# Tuning a minibinder against a Desulfovibrio monooxygenase

The target is an antibiotic biosynthesis monooxygenase from Desulfovibrio, or possibly one domain of it: MTSHVRVTAVLIALPGKSDAVKAAIETVVPHTRKEEGCIQYDPHRCTTDSNKFLFFEEWVSQDHLDAHLHQPHLLAFREKVSGLLAHAPEVLVWKPL

The starting design is an 88-residue minibinder: SLMRRARREFRELKRRLRREFRRAIRRGASEAELEELLRIFRFHFDWMILIYRFFARREGLEEEFEELEREMRREFEALEEELRREAQ

Backbone model:
Amino acid sequence: MTSHVRVTAVLIALPGKSDAVKAAIETVVPHTRKEEGCIQYDPHRCTTDSNKFLFFEEWVSQDHLDAHLHQPHLLAFREKVSGLLAHAPEVLVWKPL
Amino acid sequence: SLMRRARREFRELKRRLRREFRRAIRRGASEAELEELLRIFRFHFDWMILIYRFFARREGLEEEFEELEREMRREFEALEEELRREAQ
Repeated sequence: MTSHVRVTAVLIALPGKSDAVKAAIETVVPHTRKEEGCIQYDPHRCTTDSNKFLFFEEWVSQDHLDAHLHQPHLLAFREKVSGLLAHAPEVLVWKPL
Repeated sequence: SLMRRARREFRELKRRLRREFRRAIRRGASEAELEELLRIFRFHFDWMILIYRFFARREGLEEEFEELEREMRREFEALEEELRREAQ
């Protein structure tokens, strides 16, 4: 339990680009969920700002998260959203209380 | 080393930005198109920093990477200004 890595990632779409961001997310999610050590990879859309998205992520270990950061499907996602997001995602790592 | 890999990736990013920006100038790209190109490369730079910060934290090299990040950010900003001047 305490060895799991919990991550949130916030993505902010540029005006008019949120549906394209949603489509890119829908493409990357099934590939990410098949990765070794992926426990949770759940995208969300903010109910009060349709341009804002949030991933809840849980990984078995830091090594698994590190491997995820180099996967071809994540690199493809990065390229796809490079013209669609206001900036690179905000990523935080969490520990349970 | 992690720092050498980050520096190499950064050099490649800068080379690519110079090439694509100058190509865009030659084809008559508008100021808005050129600024969009800079924004896209800043996005990739920030994403690279995000990744290498994760690895630096794991290896206990956070302070060393923070110094490298500041250096690379200064260099990236200087490159943006250089390219903007070339477009004028």

The site combines a helical stretch of the target from Gln62 to Gly83, a loop from Leu85 to Pro89, and the strand residues Val91 and Val93. The binder lays its second helix across it. At one end, binder Arg39 and Phe43 meet the loop. In the middle, binder His44 and Trp47 sit against target Arg78. At the other end, binder Leu50 and Phe54 cover the strand, while Phe55 and Arg58 face the polar surface around target Asp66.

All structures and outcomes here come from computation, with nothing measured. Each candidate is built from, and compared with, the best design so far, called the reference.

## 1. E36R and I51F

If E36R and I51F are made together, predicted binding is much poorer. In the reference, binder Glu36 only grazes target Gly83, and binder Ile51 lightly touches target Leu69 and Arg78. The candidate has no reliable binding pose. The charge reversal or the bulkier ring could be responsible, and the pair does not separate them.

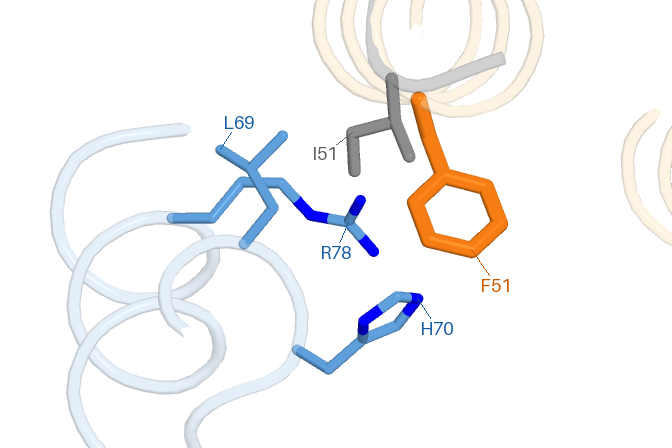
I51F near target Leu69, His70 and Arg78, with the old side chain gray, the new one orange and target residues blue. The close-ups each come from a single predicted structure, whose polar contacts are dashed; the text counts only contacts that most of the models share.

## 2. R39T and F54L

What R39T and F54L do to modelled binding is weaken it sharply. Binder Arg39 hydrogen-bonds to the backbone of target Ser82 and Leu85, while binder Phe54 rests on target Leu69, Val91 and Val93. Both replacements are smaller, and threonine probably cannot reach that backbone. With no dependable pose, neither can be blamed individually.

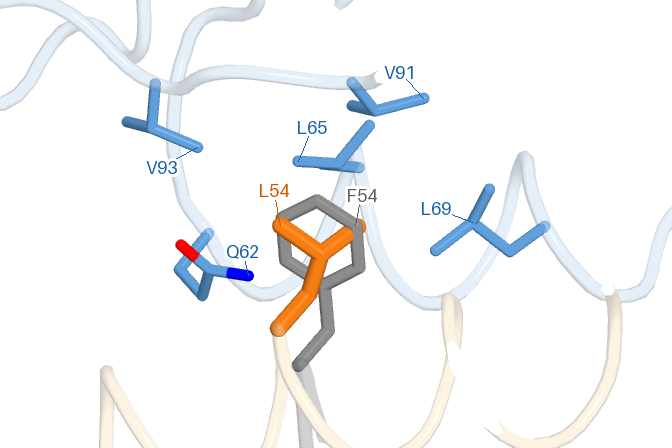
F54L beside target Leu69, Val91 and Val93.

## 3. W47Y

W47Y appears highly detrimental to predicted binding. Binder Trp47 lies against target Phe77, Arg78 and Pro89, and the tyrosine version finds no convincing placement. Aromatic character alone is evidently insufficient: this largely nonpolar patch may need the broader face of the indole.

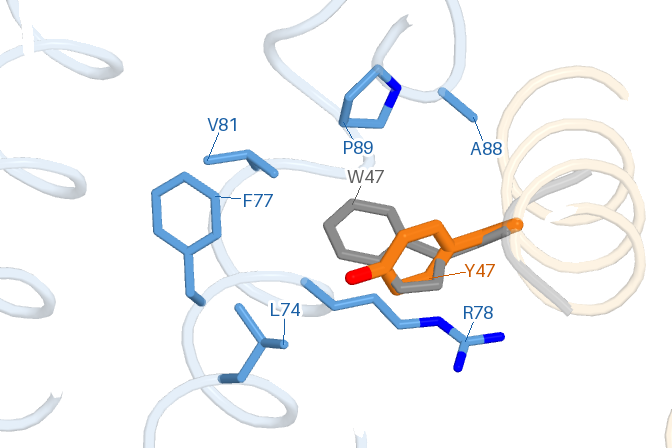
W47Y overlaid on the reference pose, near target Phe77, Arg78 and Pro89.

## 4. E36Q

If E36Q is made, binding is expected to be far poorer, and the pose becomes uncertain. Binder Glu36 hardly touches target Gly83, so contacts do not explain this. Both replacements tried here remove a negative charge, which might matter to the binder's own helix or its overall electrostatics.

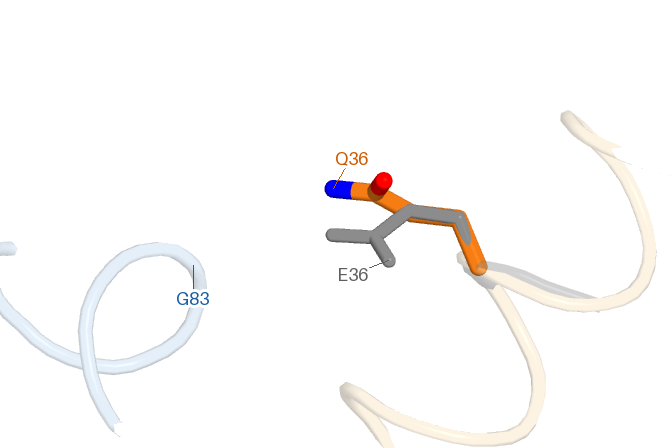
E36Q overlaid on the reference pose, near target Gly83.

## 5. R39E

What R39E does to predicted binding is weaken it severely, leaving no trustworthy pose. Binder Arg39 can donate hydrogen bonds to backbone carbonyls at target Ser82 and Leu85, where a helix ends. Glutamate cannot, and its charge would be unwelcome near those oxygens. Loss of the arginine could likewise account for candidate 2.

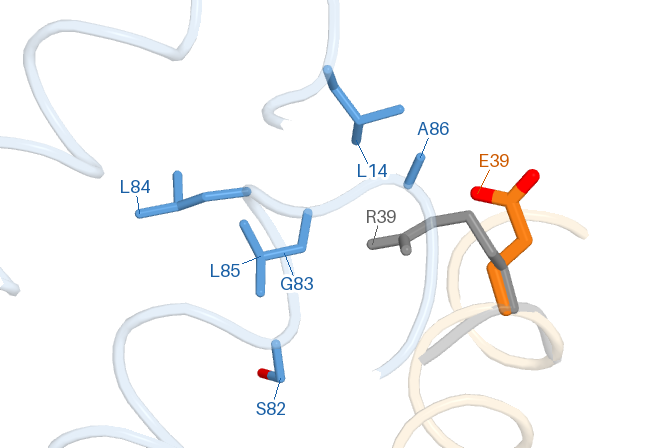
R39E overlaid on the reference pose, near target Ser82 and Leu85.

## 6. F55K

F55K appears strongly beneficial to predicted binding. Binder Phe55 leans on target Asp66 and His70, whereas the lysine only brushes His70, so added contact is not the explanation. Plausibly, a flexible positive side chain suits this polar, acidic edge better than a hydrophobic ring does. This candidate becomes the reference.

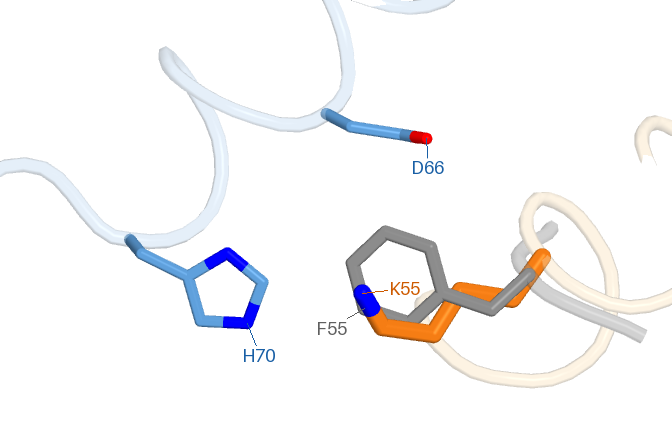
F55K beside target Asp66 and His70.

## 7. H44Q and M48K

If H44Q and M48K are made, computed binding is much poorer. Binder His44 hydrogen-bonds to target Arg78, including through a backbone bond, and packs against Arg78 and Ser82. Binder Met48 just touches Arg78. No reliable pose remains. Glutamine may miss the histidine's geometry, or lysine may repel the arginine, but neither is tested alone.

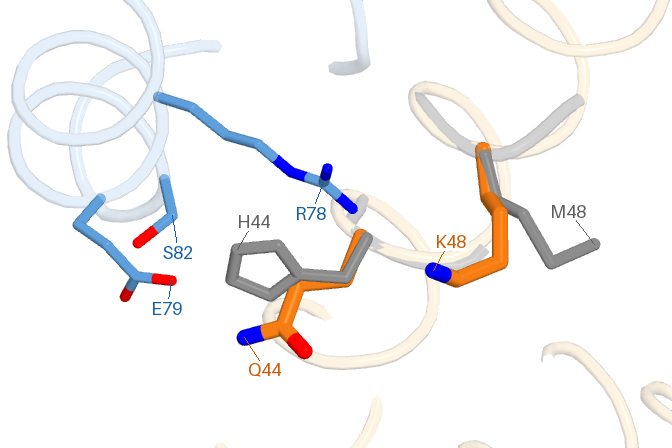
H44Q and M48K overlaid on the reference pose, near target Arg78 and Ser82.

## 8. L50I

What L50I does to modelled binding is strengthen it. Binder Leu50 packs against target Val91, and isoleucine reaches Pro89 as well. Binder Trp47 also picks up target Leu74, and binder Phe54 picks up target Val7. Moving the branch closer to the backbone seems to seat the helix more snugly. L50I joins F55K in the reference.

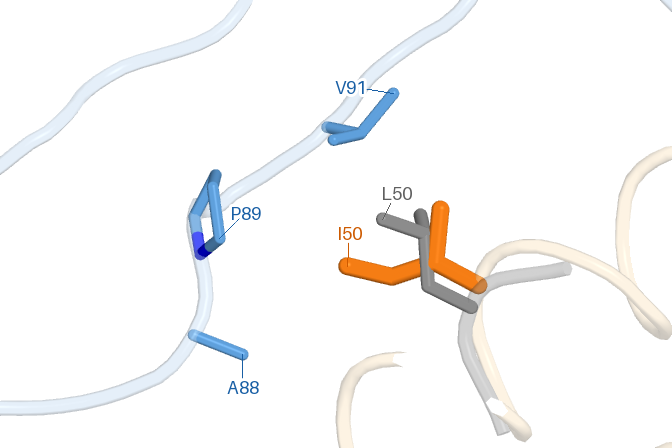
L50I beside target Pro89 and Val91.

## 9. I50D

I50D appears very damaging to predicted binding, and the candidate cannot be placed with confidence. Binder Ile50 covers target Pro89 and Val91, whose side chains offer a carboxylate no partner. The likely cost is stripping water from a charge while also giving up hydrophobic packing.

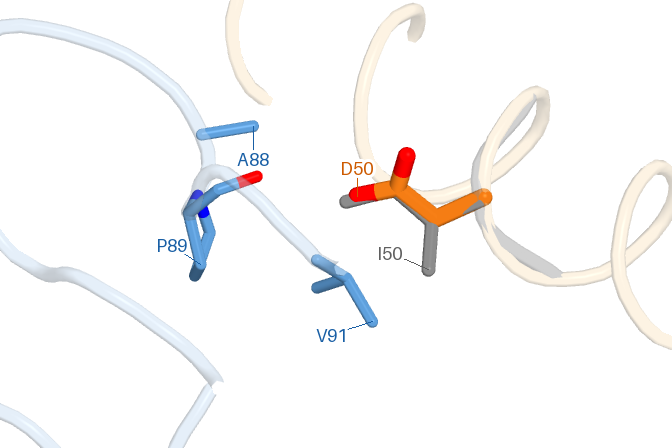
I50D overlaid on the reference pose, near target Pro89 and Val91.

## 10. I40E and R58Y

If I40E and R58Y are made, predicted binding is far poorer. Binder position 40 goes from a faint touch on target Ser82 to a hydrogen bond with it. However, binder Arg58 forms salt bridges with target Asp63 and Asp66, and tyrosine keeps only the packing on Gln62.

Binder Arg39 also loses its bond to target Leu85, and packing thins at binder Phe43 and Ile50. The missing salt bridges are the natural suspect, though the substitutions are not separated.

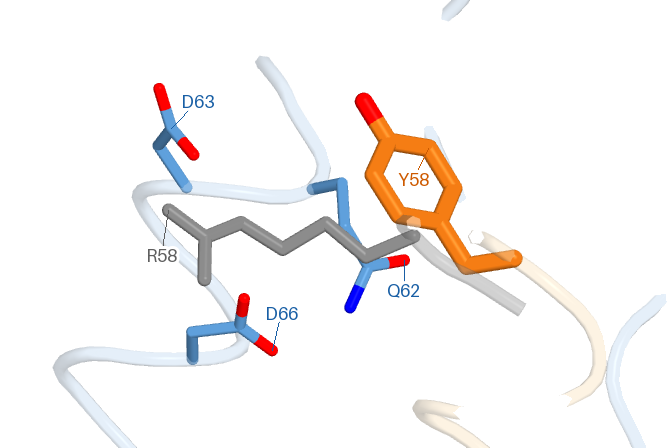
R58Y beside target Gln62, Asp63 and Asp66.

## 11. R57K

What R57K does to expected binding is weaken it. Binder Arg57 packs against target Gln62 and Val93, while lysine holds no stable contact. Binder His44 gains packing on target Ser82, but binder Phe43, Trp47 and Ile50 lose target Arg78, Leu74 and Pro89, respectively. Since the charge is unchanged, arginine's reach and flat tip are probably what count.

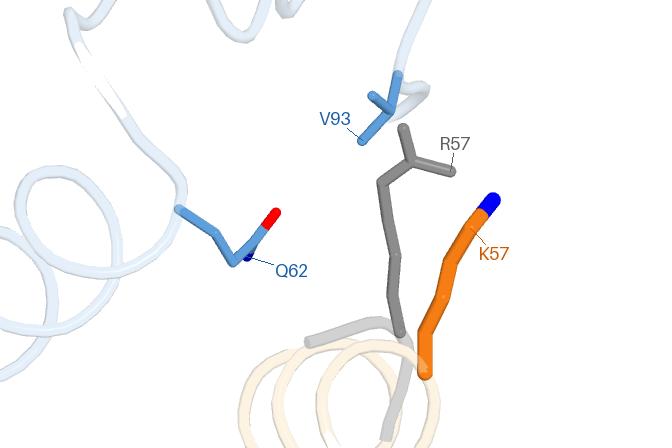
R57K near target Gln62 and Val93.

## 12. F43I

F43I appears markedly detrimental to modelled binding. Binder Phe43 nestles among target Arg78, Val81, Ser82, Leu85, His87 and Ala88. Isoleucine retains only Ser82, His87 and Ala88, and neighboring binder His44 loses its hydrogen bonds and packing with Arg78. The ring seems both to fill this hollow and to position its neighbor.

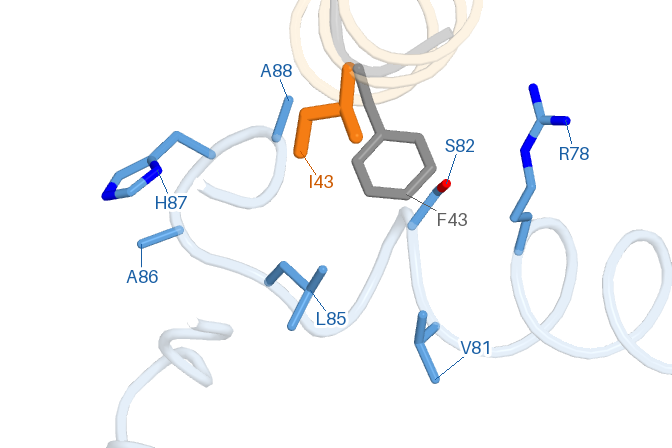
F43I among target Val81, Ser82, Leu85, His87 and Ala88.

## 13. F43W

If F43W is made, binding is predicted to be much poorer. Tryptophan touches the same target residues as phenylalanine, and binder Asp46 gains packing on target Ala88. Yet binder His44 again loses its hold on target Arg78. The larger ring may nudge the helix out of position, which suggests that fit matters more than coverage.

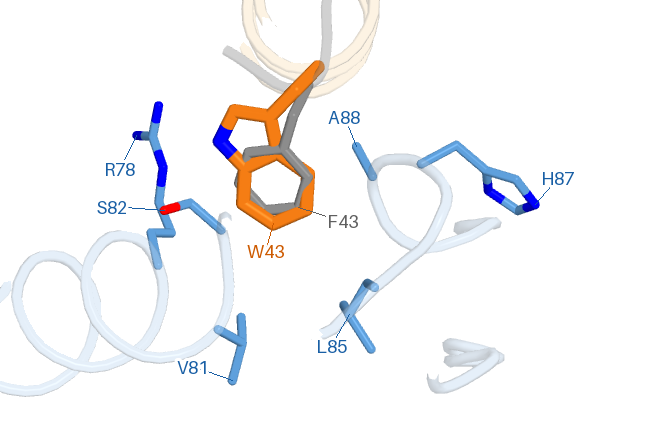
F43W among target Arg78, Val81, Leu85 and His87.

## 14. I51V and F54L

What I51V and F54L do to predicted binding is strengthen it. Binder Val51 still grazes target Leu69 and His70 but no longer Arg78. Binder Leu54 keeps only target Leu69, giving up Val7, Leu65, Val91 and Val93. Elsewhere, binder His44 gains packing on target Ser82, and binder Phe43 loses target Arg78.

Contacts do not explain the gain, although smaller side chains might relieve crowding. Neither substitution earns the credit alone, and both enter the reference. F54L was also in candidate 2, so either R39T or the different background probably caused that setback.

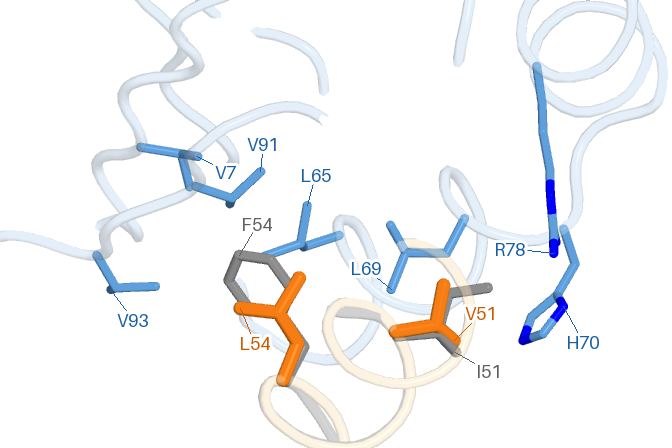
F54L and I51V near target Leu69, His70, Val91 and Val93.

## 15. F43G

F43G appears severely detrimental to computed binding. Without a side chain, binder position 43 leaves the hollow and barely reaches target Ser82. Binder Arg39 loses its bonds to the target backbone, and binder His44 its backbone bond to target Arg78. New packing by binder Asp46, Trp47 and Arg58 does not compensate. Glycine may also destabilize the helix.

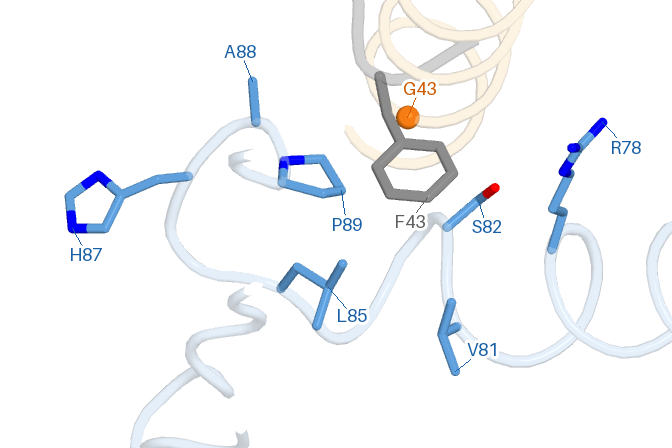
F43G near target Val81, Ser82, Leu85 and His87.

## 16. F43V and A56S

If F43V and A56S are made, predicted binding is poorer. Binder Val43 reaches only target Ser82 and His87, and binder position 56 makes no lasting target contact before or after. Binder His44 loses its hydrogen bonds to target Arg78, and binder Arg39 its bond to target Ser82.

New salt bridges, from binder Glu9 to target Arg78 and binder Arg16 to target Glu79, may cushion the loss. The other results at position 43 point to valine as the likelier cause.

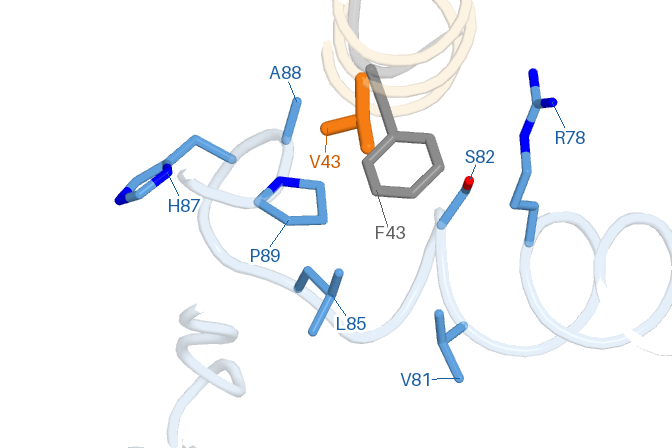
F43V near target Val81, Ser82, Leu85 and His87.

## 17. W47H and R57Q

What W47H and R57Q do to modelled binding is weaken it greatly, with no credible pose left. Binder Trp47 spans target Leu74, Phe77, Arg78 and Pro89, and histidine is smaller and more polar. Binder Arg57 rests on target Val93, which glutamine may not reach. Both positions have already proved sensitive on their own, so both could contribute.

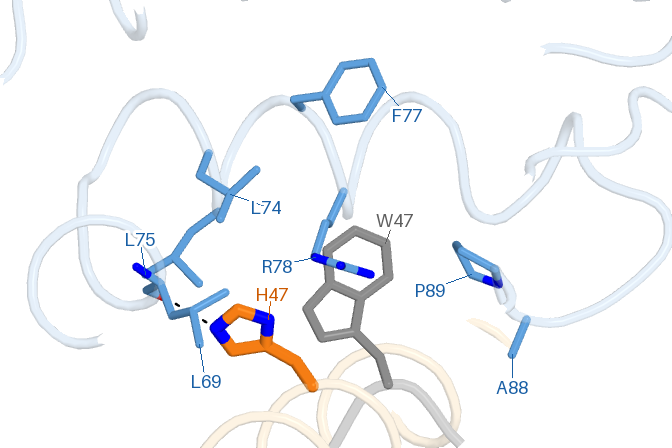
W47H near target Leu74, Phe77, Arg78 and Pro89.

## 18. R39Q and W47I

R39Q with W47I appears strongly detrimental to predicted binding, and the binder adopts a different pose. Binder position 39 leaves the backbone of target Ser82 and Leu85, and its glutamine instead packs on Gln62 and hydrogen-bonds to Asp63 and Asp66. Binder Ile47 lands on target Leu69 and Val91, having left the tryptophan's patch. Removing both anchors probably lets the helix shift, though their shares are unknown.

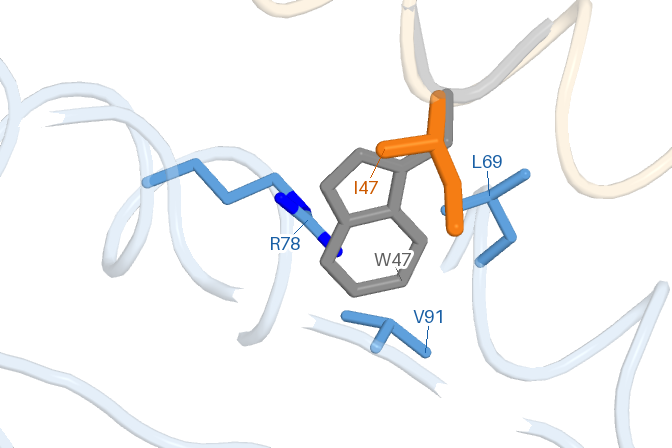
W47I with the old binder overlaid on the new pose, near target Leu69, Arg78 and Val91.

## The best design and what the target wants

The best design is candidate 14, which carries L50I, I51V, F54L and F55K and is predicted to bind far better than the start: SLMRRARREFRELKRRLRREFRRAIRRGASEAELEELLRIFRFHFDWMIIVYRLKARREGLEEEFEELEREMRREFEALEEELRREAQ

Its modelled interface is confident. In this model, binder Lys55 forms a salt bridge with target Asp66 and a hydrogen bond with His70, consistent with the idea that this edge suits a positive side chain.

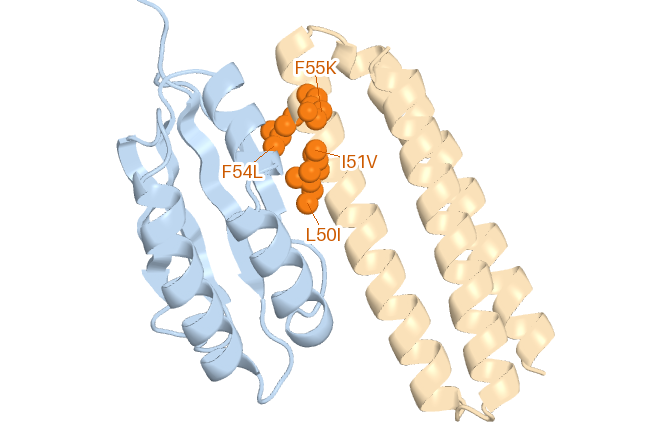
The final complex, with the target pale blue, the binder pale orange and side chains that differ from the start as orange spheres.

At the loop end, the predictions favor arginine at binder position 39 to bond with the target backbone, and phenylalanine at 43 to fill the adjoining hollow. Every replacement at 43, larger or smaller, disturbs the bonding between binder His44 and target Arg78. In the middle, they favor tryptophan at binder position 47 and isoleucine at 50 for the nonpolar surface around target Phe77, Pro89 and Val91. Binder His44 looks worth keeping, although it was only changed in a pair.

At the other end, the predictions favor the smaller valine and leucine together at binder positions 51 and 54. They also favor lysine at 55 and arginine at 58 facing the target's aspartates, with arginine at 57 resting on target Val93.

They argue against an acid at binder position 39 or 50, a smaller side chain at 47, a phenyl ring at 55 and loss of the glutamate at 36, though that last effect remains unexplained. Overall, matching shape and charge to each patch does more for predicted binding than simply adding contacts.